The target is a putative hydrolase of the HAD superfamily from Butyrivibrio. The site combines a hydrophobic patch (Pro169, Val195, Phe196, Gly200, Tyr209, Phe211) with charged neighbours (Glu71, Glu194, Lys203). All structures and binding effects here are inferred by computation, not observed.

Target sequence: MPYKYKNYIFDLYGTLVDIHTDEEQPELWVRMAKKLSEEYGADYTGADLREKYLLACKEETEALTEKTHAEYPEIKIENVWAKLIGNEYAVDPCSLEALCIFFREASRDKLCKYPDTDRLLSELKSAGEKVFLLSNAQLFFTRKELEEVDIAKYFDDIFISSDNGVKKPQKEFMEKLLKKHGLNPTECVMIGNEVFSDGGVAKANGVDYIFVQDGDFSKII

Starting 67-residue minibinder: MSDDEEELERLEEAFERLFRKAKPAPASDFPNPSAKERYMRALELLMAEVFDAMQEVEERIERRRRR

The predicted pose of the binder on its target:
Amino acid sequence: MPYKYKNYIFDLYGTLVDIHTDEEQPELWVRMAKKLSEEYGADYTGADLREKYLLACKEETEALTEKTHAEYPEIKIENVWAKLIGNEYAVDPCSLEALCIFFREASRDKLCKYPDTDRLLSELKSAGEKVFLLSNAQLFFTRKELEEVDIAKYFDDIFISSDNGVKKPQKEFMEKLLKKHGLNPTECVMIGNEVFSDGGVAKANGVDYIFVQDGDFSKII
Amino acid sequence: MSDDEEELERLEEAFERLFRKAKPAPASDFPNPSAKERYMRALELLMAEVFDAMQEVEERIERRRRR
């Protein structure tokens, strides 16, 4: 069967890869407090660090919303960690990225492709179709995780919300992808497992949407 | 307007109502985090059902136009 669209735009987590994280566990925050103390001299208890982290996320989101007026802002998590370190002069960019990755990996206990992910993406590419990623995510987490599961190679381009300051369903997030590649919305499809974000951004851009769940790609192939 | 087109309009209205409810709600609207999670998941599943129904109606309209 020929593929219906020319441009396939995918969500990542819960669509192409299965993931589980737990940012609530007290042991995580004890580990993070130790790392901040040893590497940056920033002193917190685990519980205090978690409280300050949540507050910093809220403050960063409010500041970004006031600055951009976006309805669906997406902060950069590295700015949160830089704030918690408390000395912007001492923060080496590579060290900050490593801290963000450490946090993600310490909180993540599952990351794998769905059984048919490789077949789906490879068949689309072999058919000559364009494949894009449009993900509500953090650049430092997702760039590394795409390499770990070995699917970065399939995408013609990758758009991550933290690198764009906005997230799905914000119209402008998908619109930027469409404009960058000169894509006709009627030739595009958005594929994802979250109707609000994935369906919403597709609708805002006049792009068809295919709901997928649990790695079931039968509506596509 | 055909029966299918009227049905699609009603489904689109229902979808828009669900979409507005699915905007993030403050944690204070719920007795605990588990209650919020169940509510948001129920809204997502209901939106998926309405979306599938819209797709079925749209396919019927498209088949009629081709024939």

The binder has two helices joined by a loop. Its Phe15, Phe19 and Ala22 in helix 1 and Met47, Ala48 and Phe51 in helix 2 cover the patch, while its Glu44 hydrogen-bonds to the backbone of target Val195 and Phe196. Binder Glu16, Lys23 and Asp52 pair with target Lys203, Glu71 and Lys219, respectively. Each mutant is built on, and compared with, the best design so far, which I call the working design.

## Mutant 1: F51H

F51H, applied to this binder, yields a tighter predicted binder. The helix 2 phenylalanine only rests against target Tyr209. Histidine keeps that contact and adds a hydrogen bond to the Tyr209 backbone, so a ring with polar nitrogens probably suits this strand better. Binder Pro24 also comes to touch target Phe196. This becomes the working design.

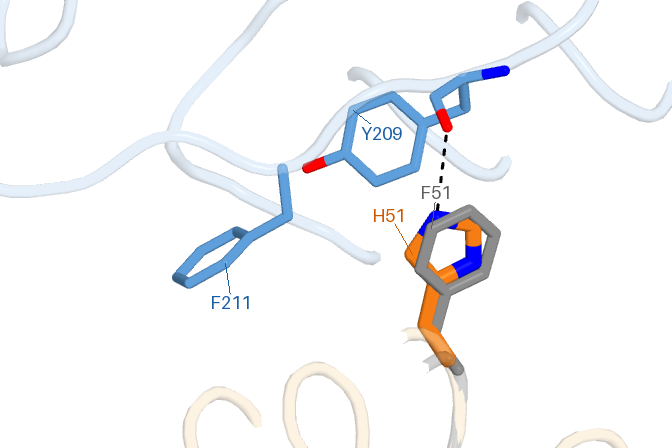
F51H near target Tyr209 and Phe211, with the old side chain gray, the new one orange and target residues blue. These views use one predicted model apiece and draw its polar contacts as dashes; the description keeps to bonds found in a majority of the models.

## Mutant 2: K23Y/P24A/A48H

The model says K23Y/P24A/A48H greatly weakens the interface. No reliable pose emerges, so there are no new contacts to read. The substitutions remove the charge that pairs with target Glu71, the proline against target Phe196 and the small side chain facing target Phe211. Any could matter, and none is kept.

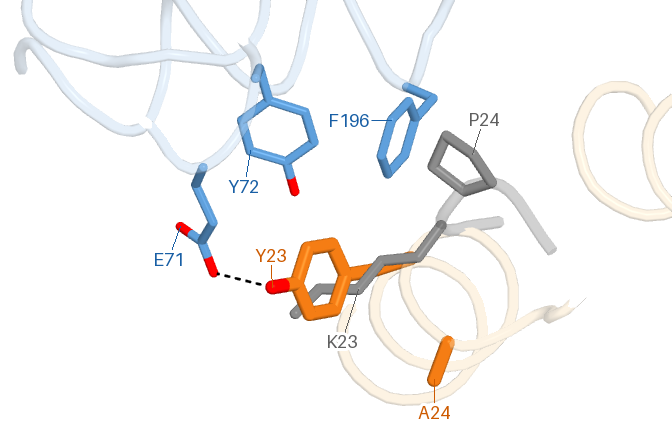
K23Y and P24A near target Glu71, Tyr72 and Phe196.

## Mutant 3: E16Y/F19L/K23R

For E16Y/F19L/K23R, predicted affinity is greatly diminished versus the working design. Again the binder cannot be placed with confidence. Tyrosine cannot replace the salt bridge from binder Glu16 to target Lys203, and leucine offers less surface than the ring spanning target Pro169, Phe196 and Gly200. Both are plausible causes, and the mutant is dropped.

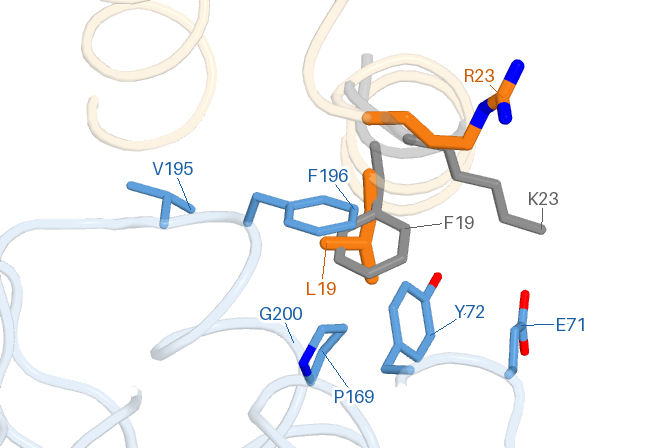
F19L and K23R near target Glu71, Pro169, Phe196 and Gly200.

## Mutant 4: N32S/M40R/M47L

With N32S/M40R/M47L on the binder, computed affinity increases. In helix 2, Met40 has no stable partner, whereas Arg40 forms a salt bridge with target Glu194. Leu47 touches target Val195 and Phe196 just as methionine does, and loop position 32 stays off the interface.

The new charge pair is the likeliest explanation, especially with binder Glu44 so near that same target acid, but it is not tested alone. The gain comes despite binder His51 and Gln55 losing hydrogen bonds to the target Tyr209 backbone. All three substitutions are carried forward.

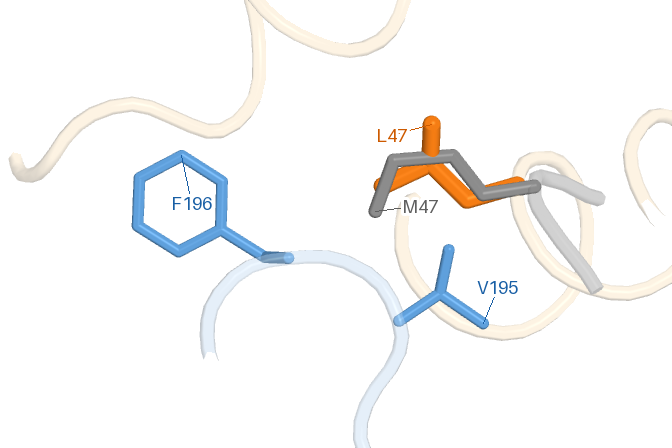
M47L beside target Val195 and Phe196.

## Mutant 5: P24A/E44R

P24A/E44R seemingly has far lower predicted affinity than the working design. Arg44 turns a like-charge encounter with target Glu194 into a salt bridge and hydrogen-bonds to target Gln213, but gives up the backbone bonds to target Val195 and Phe196. Ala24 loses proline's contacts with target Tyr72 and Phe196.

The pose shifts, breaking the bridge from binder Glu16 to target Lys203 and pulling binder Phe19 off target Pro169 and Gly200. Glu44's backbone bonds may matter more than its nearby charge, though P24A confounds the comparison. Neither substitution is kept.

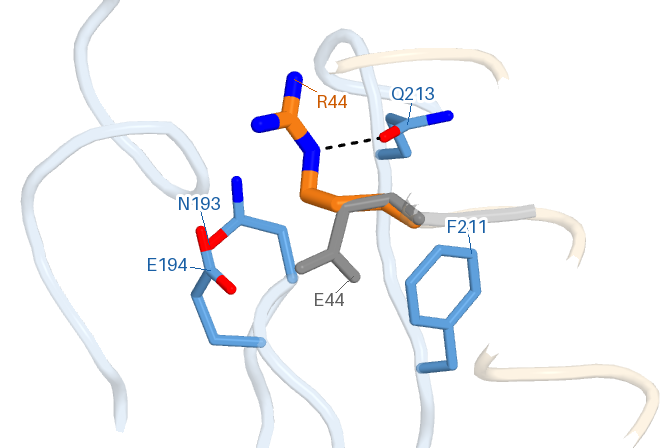
E44R near target Asn193, Glu194, Phe211 and Gln213, with the old binder laid onto the new pose.

## Mutant 6: K23R/P24I

K23R/P24I yields a much looser binder in the prediction. Arg23 preserves lysine's contacts with target Glu71 and Phe196, but Ile24 loses those with target Tyr72 and Phe196. That points to the proline, whose ring may both shape the loop and fit against these aromatics. The working design stands.

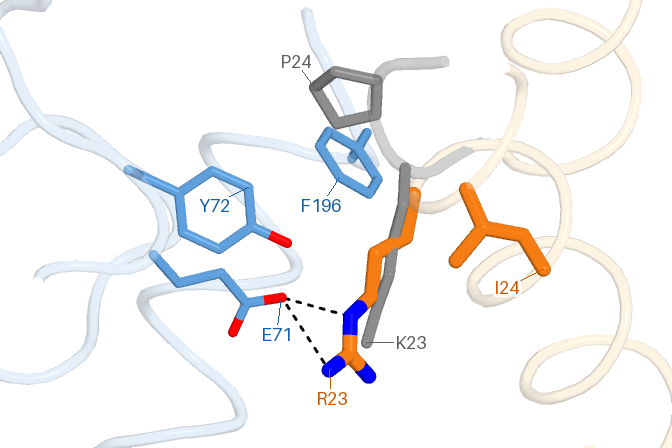
K23R and P24I near target Glu71, Tyr72 and Phe196.

## Mutant 7: P26A

The model says P26A sharply weakens the interface. Neither residue at this loop position holds a contact with the target, so contacts do not explain the result. Proline restricts the backbone and may keep the loop in its binding shape. Pro26 stays.

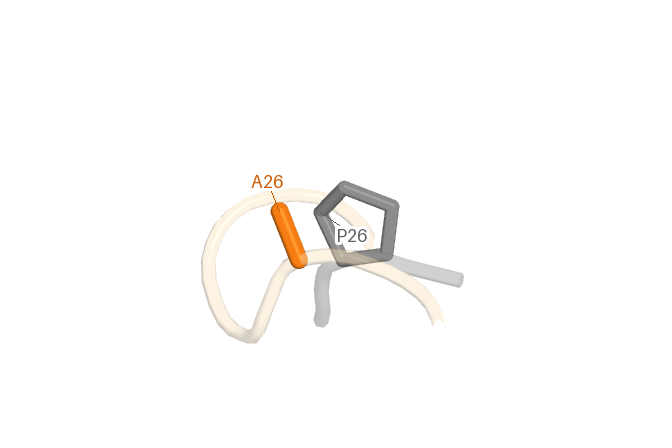
P26A, with no target residue close enough to be drawn.

## Mutant 8: A22N

Predicted affinity for A22N falls far below that of the working design. At the end of helix 1, asparagine still touches target Phe196, but binder Pro24 loses that ring and binder Asp52 loses target Lys219. A larger, polar amide that is also a poorer helix former probably fits this hydrophobic spot badly. Ala22 stays.

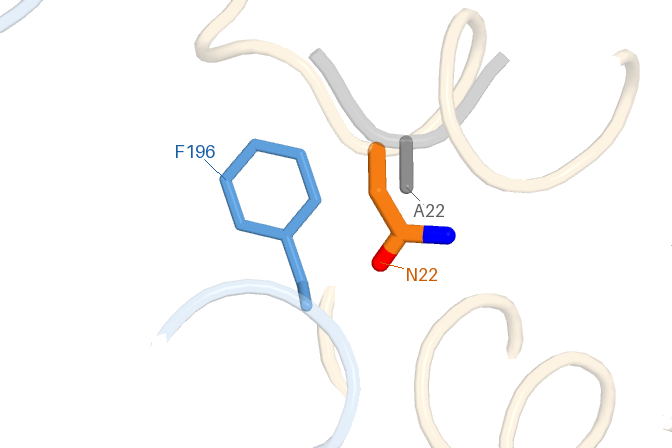
A22N beside target Phe196.

## Mutant 9: E13A/A48V

With E13A/A48V, modelled affinity increases over the working design. Ala48 in helix 2 reaches only target Phe211, while valine also reaches target Val195. Binder Glu44 and His51 gain contact with Val195 too, although binder Asp52 loses its bridge to target Lys219.

Fuller hydrophobic packing is a reasonable explanation. Position 13 has no lasting target contact, but alanine could help by stabilizing helix 1. Both substitutions join the working design.

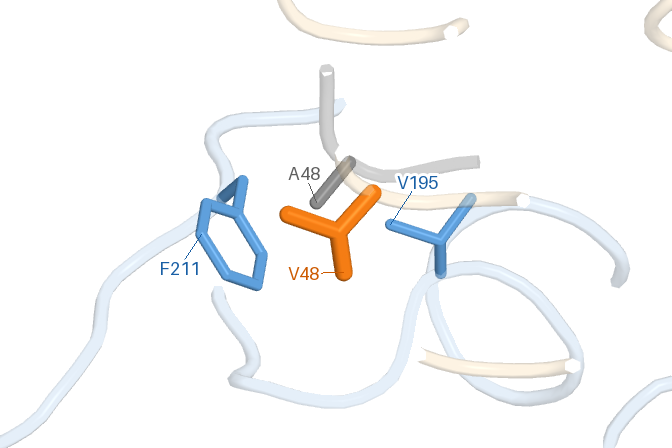
A48V beside target Val195 and Phe211.

## Mutant 10: K23R/M54Q/Q55V

K23R/M54Q/Q55V appears to have about the same predicted affinity as the working design. Arginine reproduces lysine's contacts with target Glu71 and Phe196, and binder positions 54 and 55 in helix 2 stay unengaged before and after. Nothing is carried forward.

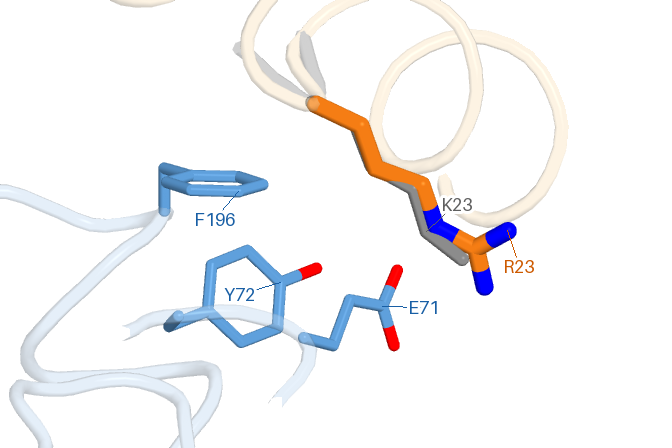
K23R near target Glu71, Tyr72 and Phe196.

## Mutant 11: K23R

K23R alone yields a binder predicted to be roughly equivalent to the working design. Either long, positive side chain can pair with target Glu71 and lie along target Phe196, although binder Pro24 slips off that ring here. This suggests that the other substitutions caused the losses in mutants 3 and 6. Lys23 stays.

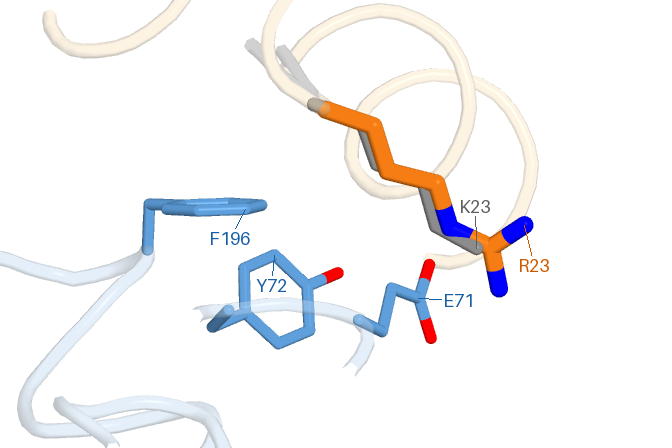
K23R with target Glu71, Tyr72 and Phe196.

## Mutant 12: F15I/E44D/D52N

The model says F15I/E44D/D52N severely weakens the interface. Ile15 only grazes target Val195, and Asn52 remains peripheral. Asp44 keeps glutamate's charge but loses its contacts, including the bonds to the target backbone, presumably because it is one carbon too short. Binder Arg40 also loses target Glu194. Reach may matter at both 15 and 44, and the mutant is dropped.

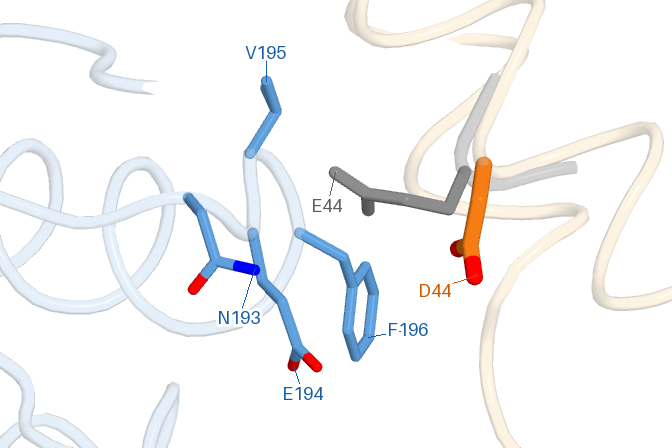
E44D near target Asn193, Glu194, Val195 and Phe196.

## Mutant 13: F19L/K23A/R40K

For F19L/K23A/R40K, computed affinity is greatly diminished. Leu19 keeps target Phe196 and Gly200 but misses Pro169. Ala23 cannot pair with target Glu71, and Lys40, though still positive, does not hold arginine's bridge to target Glu194. With three interactions gone together, the blame cannot be divided. None is kept.

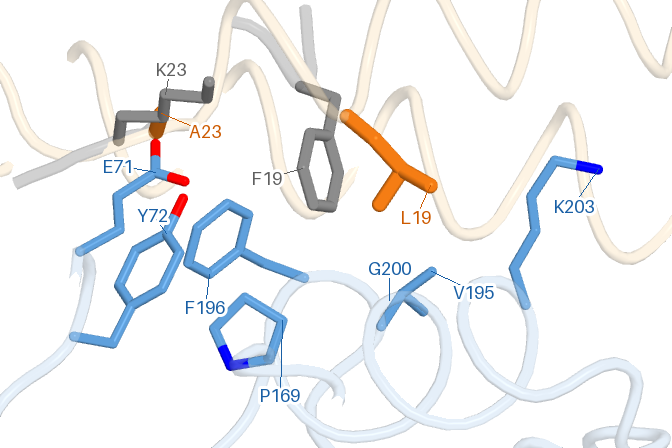
F19L and K23A near target Glu71, Pro169, Phe196 and Gly200.

## Mutant 14: M1L/K23R

With M1L/K23R on the binder, predicted affinity about matches the working design. The N-terminal residue makes no lasting target contact either way. Arg23 again keeps the bridge to target Glu71 while binder Pro24 leaves target Phe196. The working design is unchanged.

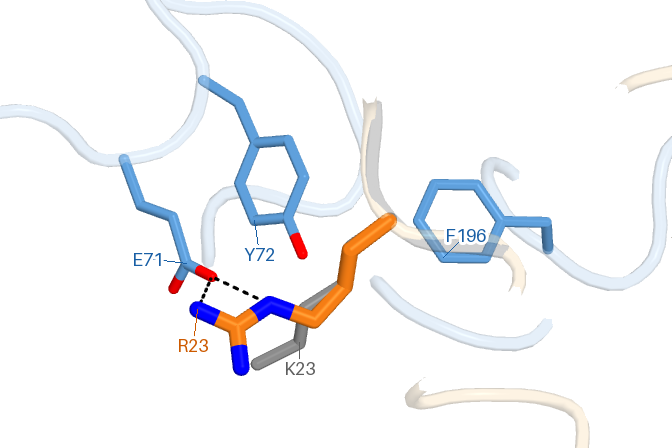
K23R beside target Glu71, Tyr72 and Phe196.

## Mutant 15: L47F/V48T/D52S

L47F/V48T/D52S seemingly has much lower modelled affinity. Phe47 still touches target Val195 and Phe196, but binder Lys23 and Pro24 lose Phe196, perhaps crowded out by the larger ring. Thr48 swaps a methyl for a hydroxyl, keeping target Phe211 but losing Val195. Ser52 gives up only a faint touch on target Phe211. Extra bulk at 47 and polarity at 48 are both suspects, and the mutant is dropped.

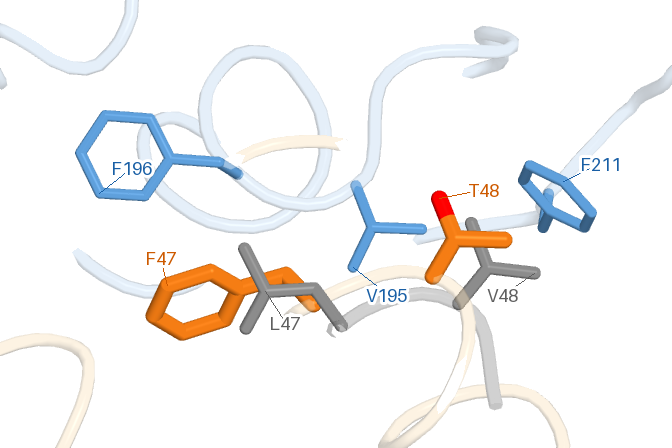
L47F and V48T near target Val195, Phe196 and Phe211.

## Mutant 16: D52R

D52R yields a binder with about the same predicted affinity. Aspartate only brushes target Phe211, while arginine hydrogen-bonds to target Gln213, and binder Pro24 loses target Phe196. A new polar contact at the rim may add little because water competes for it. Asp52 stays.

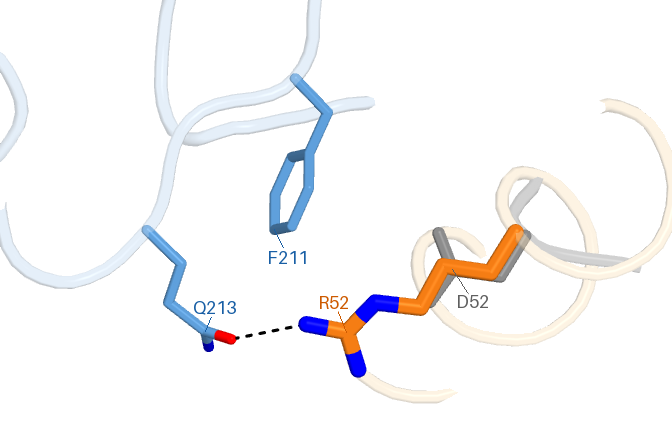
D52R near target Phe211 and Gln213.

## Mutant 17: K23E/P33N/E44K

The model says K23E/P33N/E44K drastically weakens the interface. There is no dependable pose to inspect. Glu23 would put an acid opposite target Glu71, Asn33 replaces the proline touching target Leu54, and lysine cannot accept backbone hydrogen bonds as Glu44 can. Each could contribute, and none is kept.

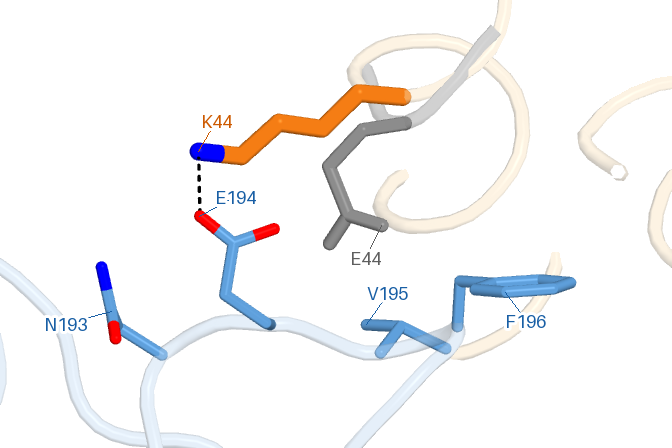
E44K near target Asn193, Glu194, Val195 and Phe196.

## Mutant 18: F19W/S34N/D52M

For F19W/S34N/D52M, predicted affinity is essentially retained. Trp19 covers target Pro169, Phe196 and Gly200 as phenylalanine does, suggesting room for a larger aromatic. Binder position 34 still only skims target Glu24. Met52 settles against target Phe211 and binder Gln55 hydrogen-bonds to target Lys219, with no net benefit. The working design stands.

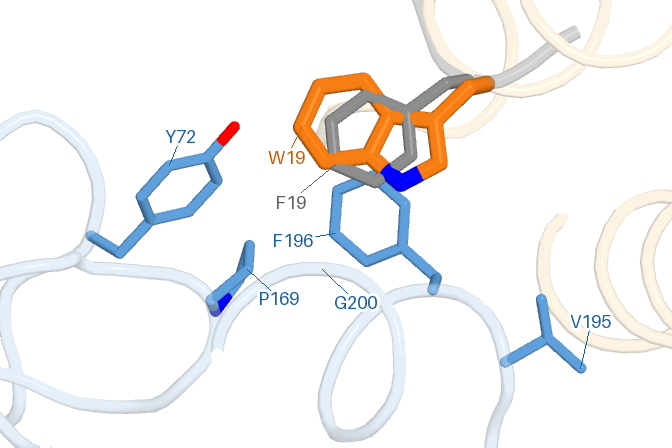
F19W near target Pro169, Phe196 and Gly200.

## What the predictions favor

The best design is mutant 9, which carries E13A/N32S/M40R/M47L/A48V/F51H. It has a confidently modelled interface and is predicted to bind far better than the start.

Final sequence: MSDDEEELERLEAAFERLFRKAKPAPASDFPSPSAKERYRRALELLLVEVHDAMQEVEERIERRRRR

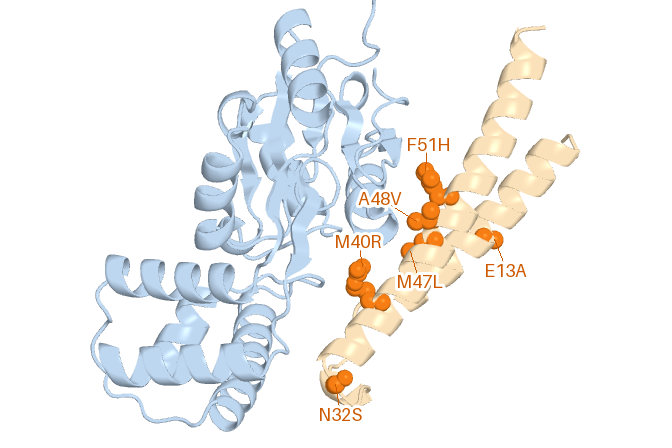
The final complex, with the target pale blue, the binder pale orange and side chains that differ from the start as orange spheres.

The predictions favor close hydrophobic cover of target Val195 and Phe196. On the binder, that means Phe15, an aromatic at 19, a small alanine at 22, leucine at 47 and valine at 48. Histidine is preferred to phenylalanine at 51, beside target Tyr209.

The favored polar residues are binder Glu44 for the backbone of target Val195 and Phe196, Arg40 for target Glu194, Glu16 for target Lys203, and lysine or arginine at 23 for target Glu71. The loop does best with prolines at 24 and 26, while binder positions 1, 52, 54 and 55 look permissive.

The clearest things to avoid are asparagine at 22 and alanine at 26, each tested alone. Replacing Pro24 or Glu44, shrinking Phe15 or Phe19, removing the positive charge at 23, and adding bulk at 47 or polarity at 48 also look risky, though that evidence comes only from combined substitutions.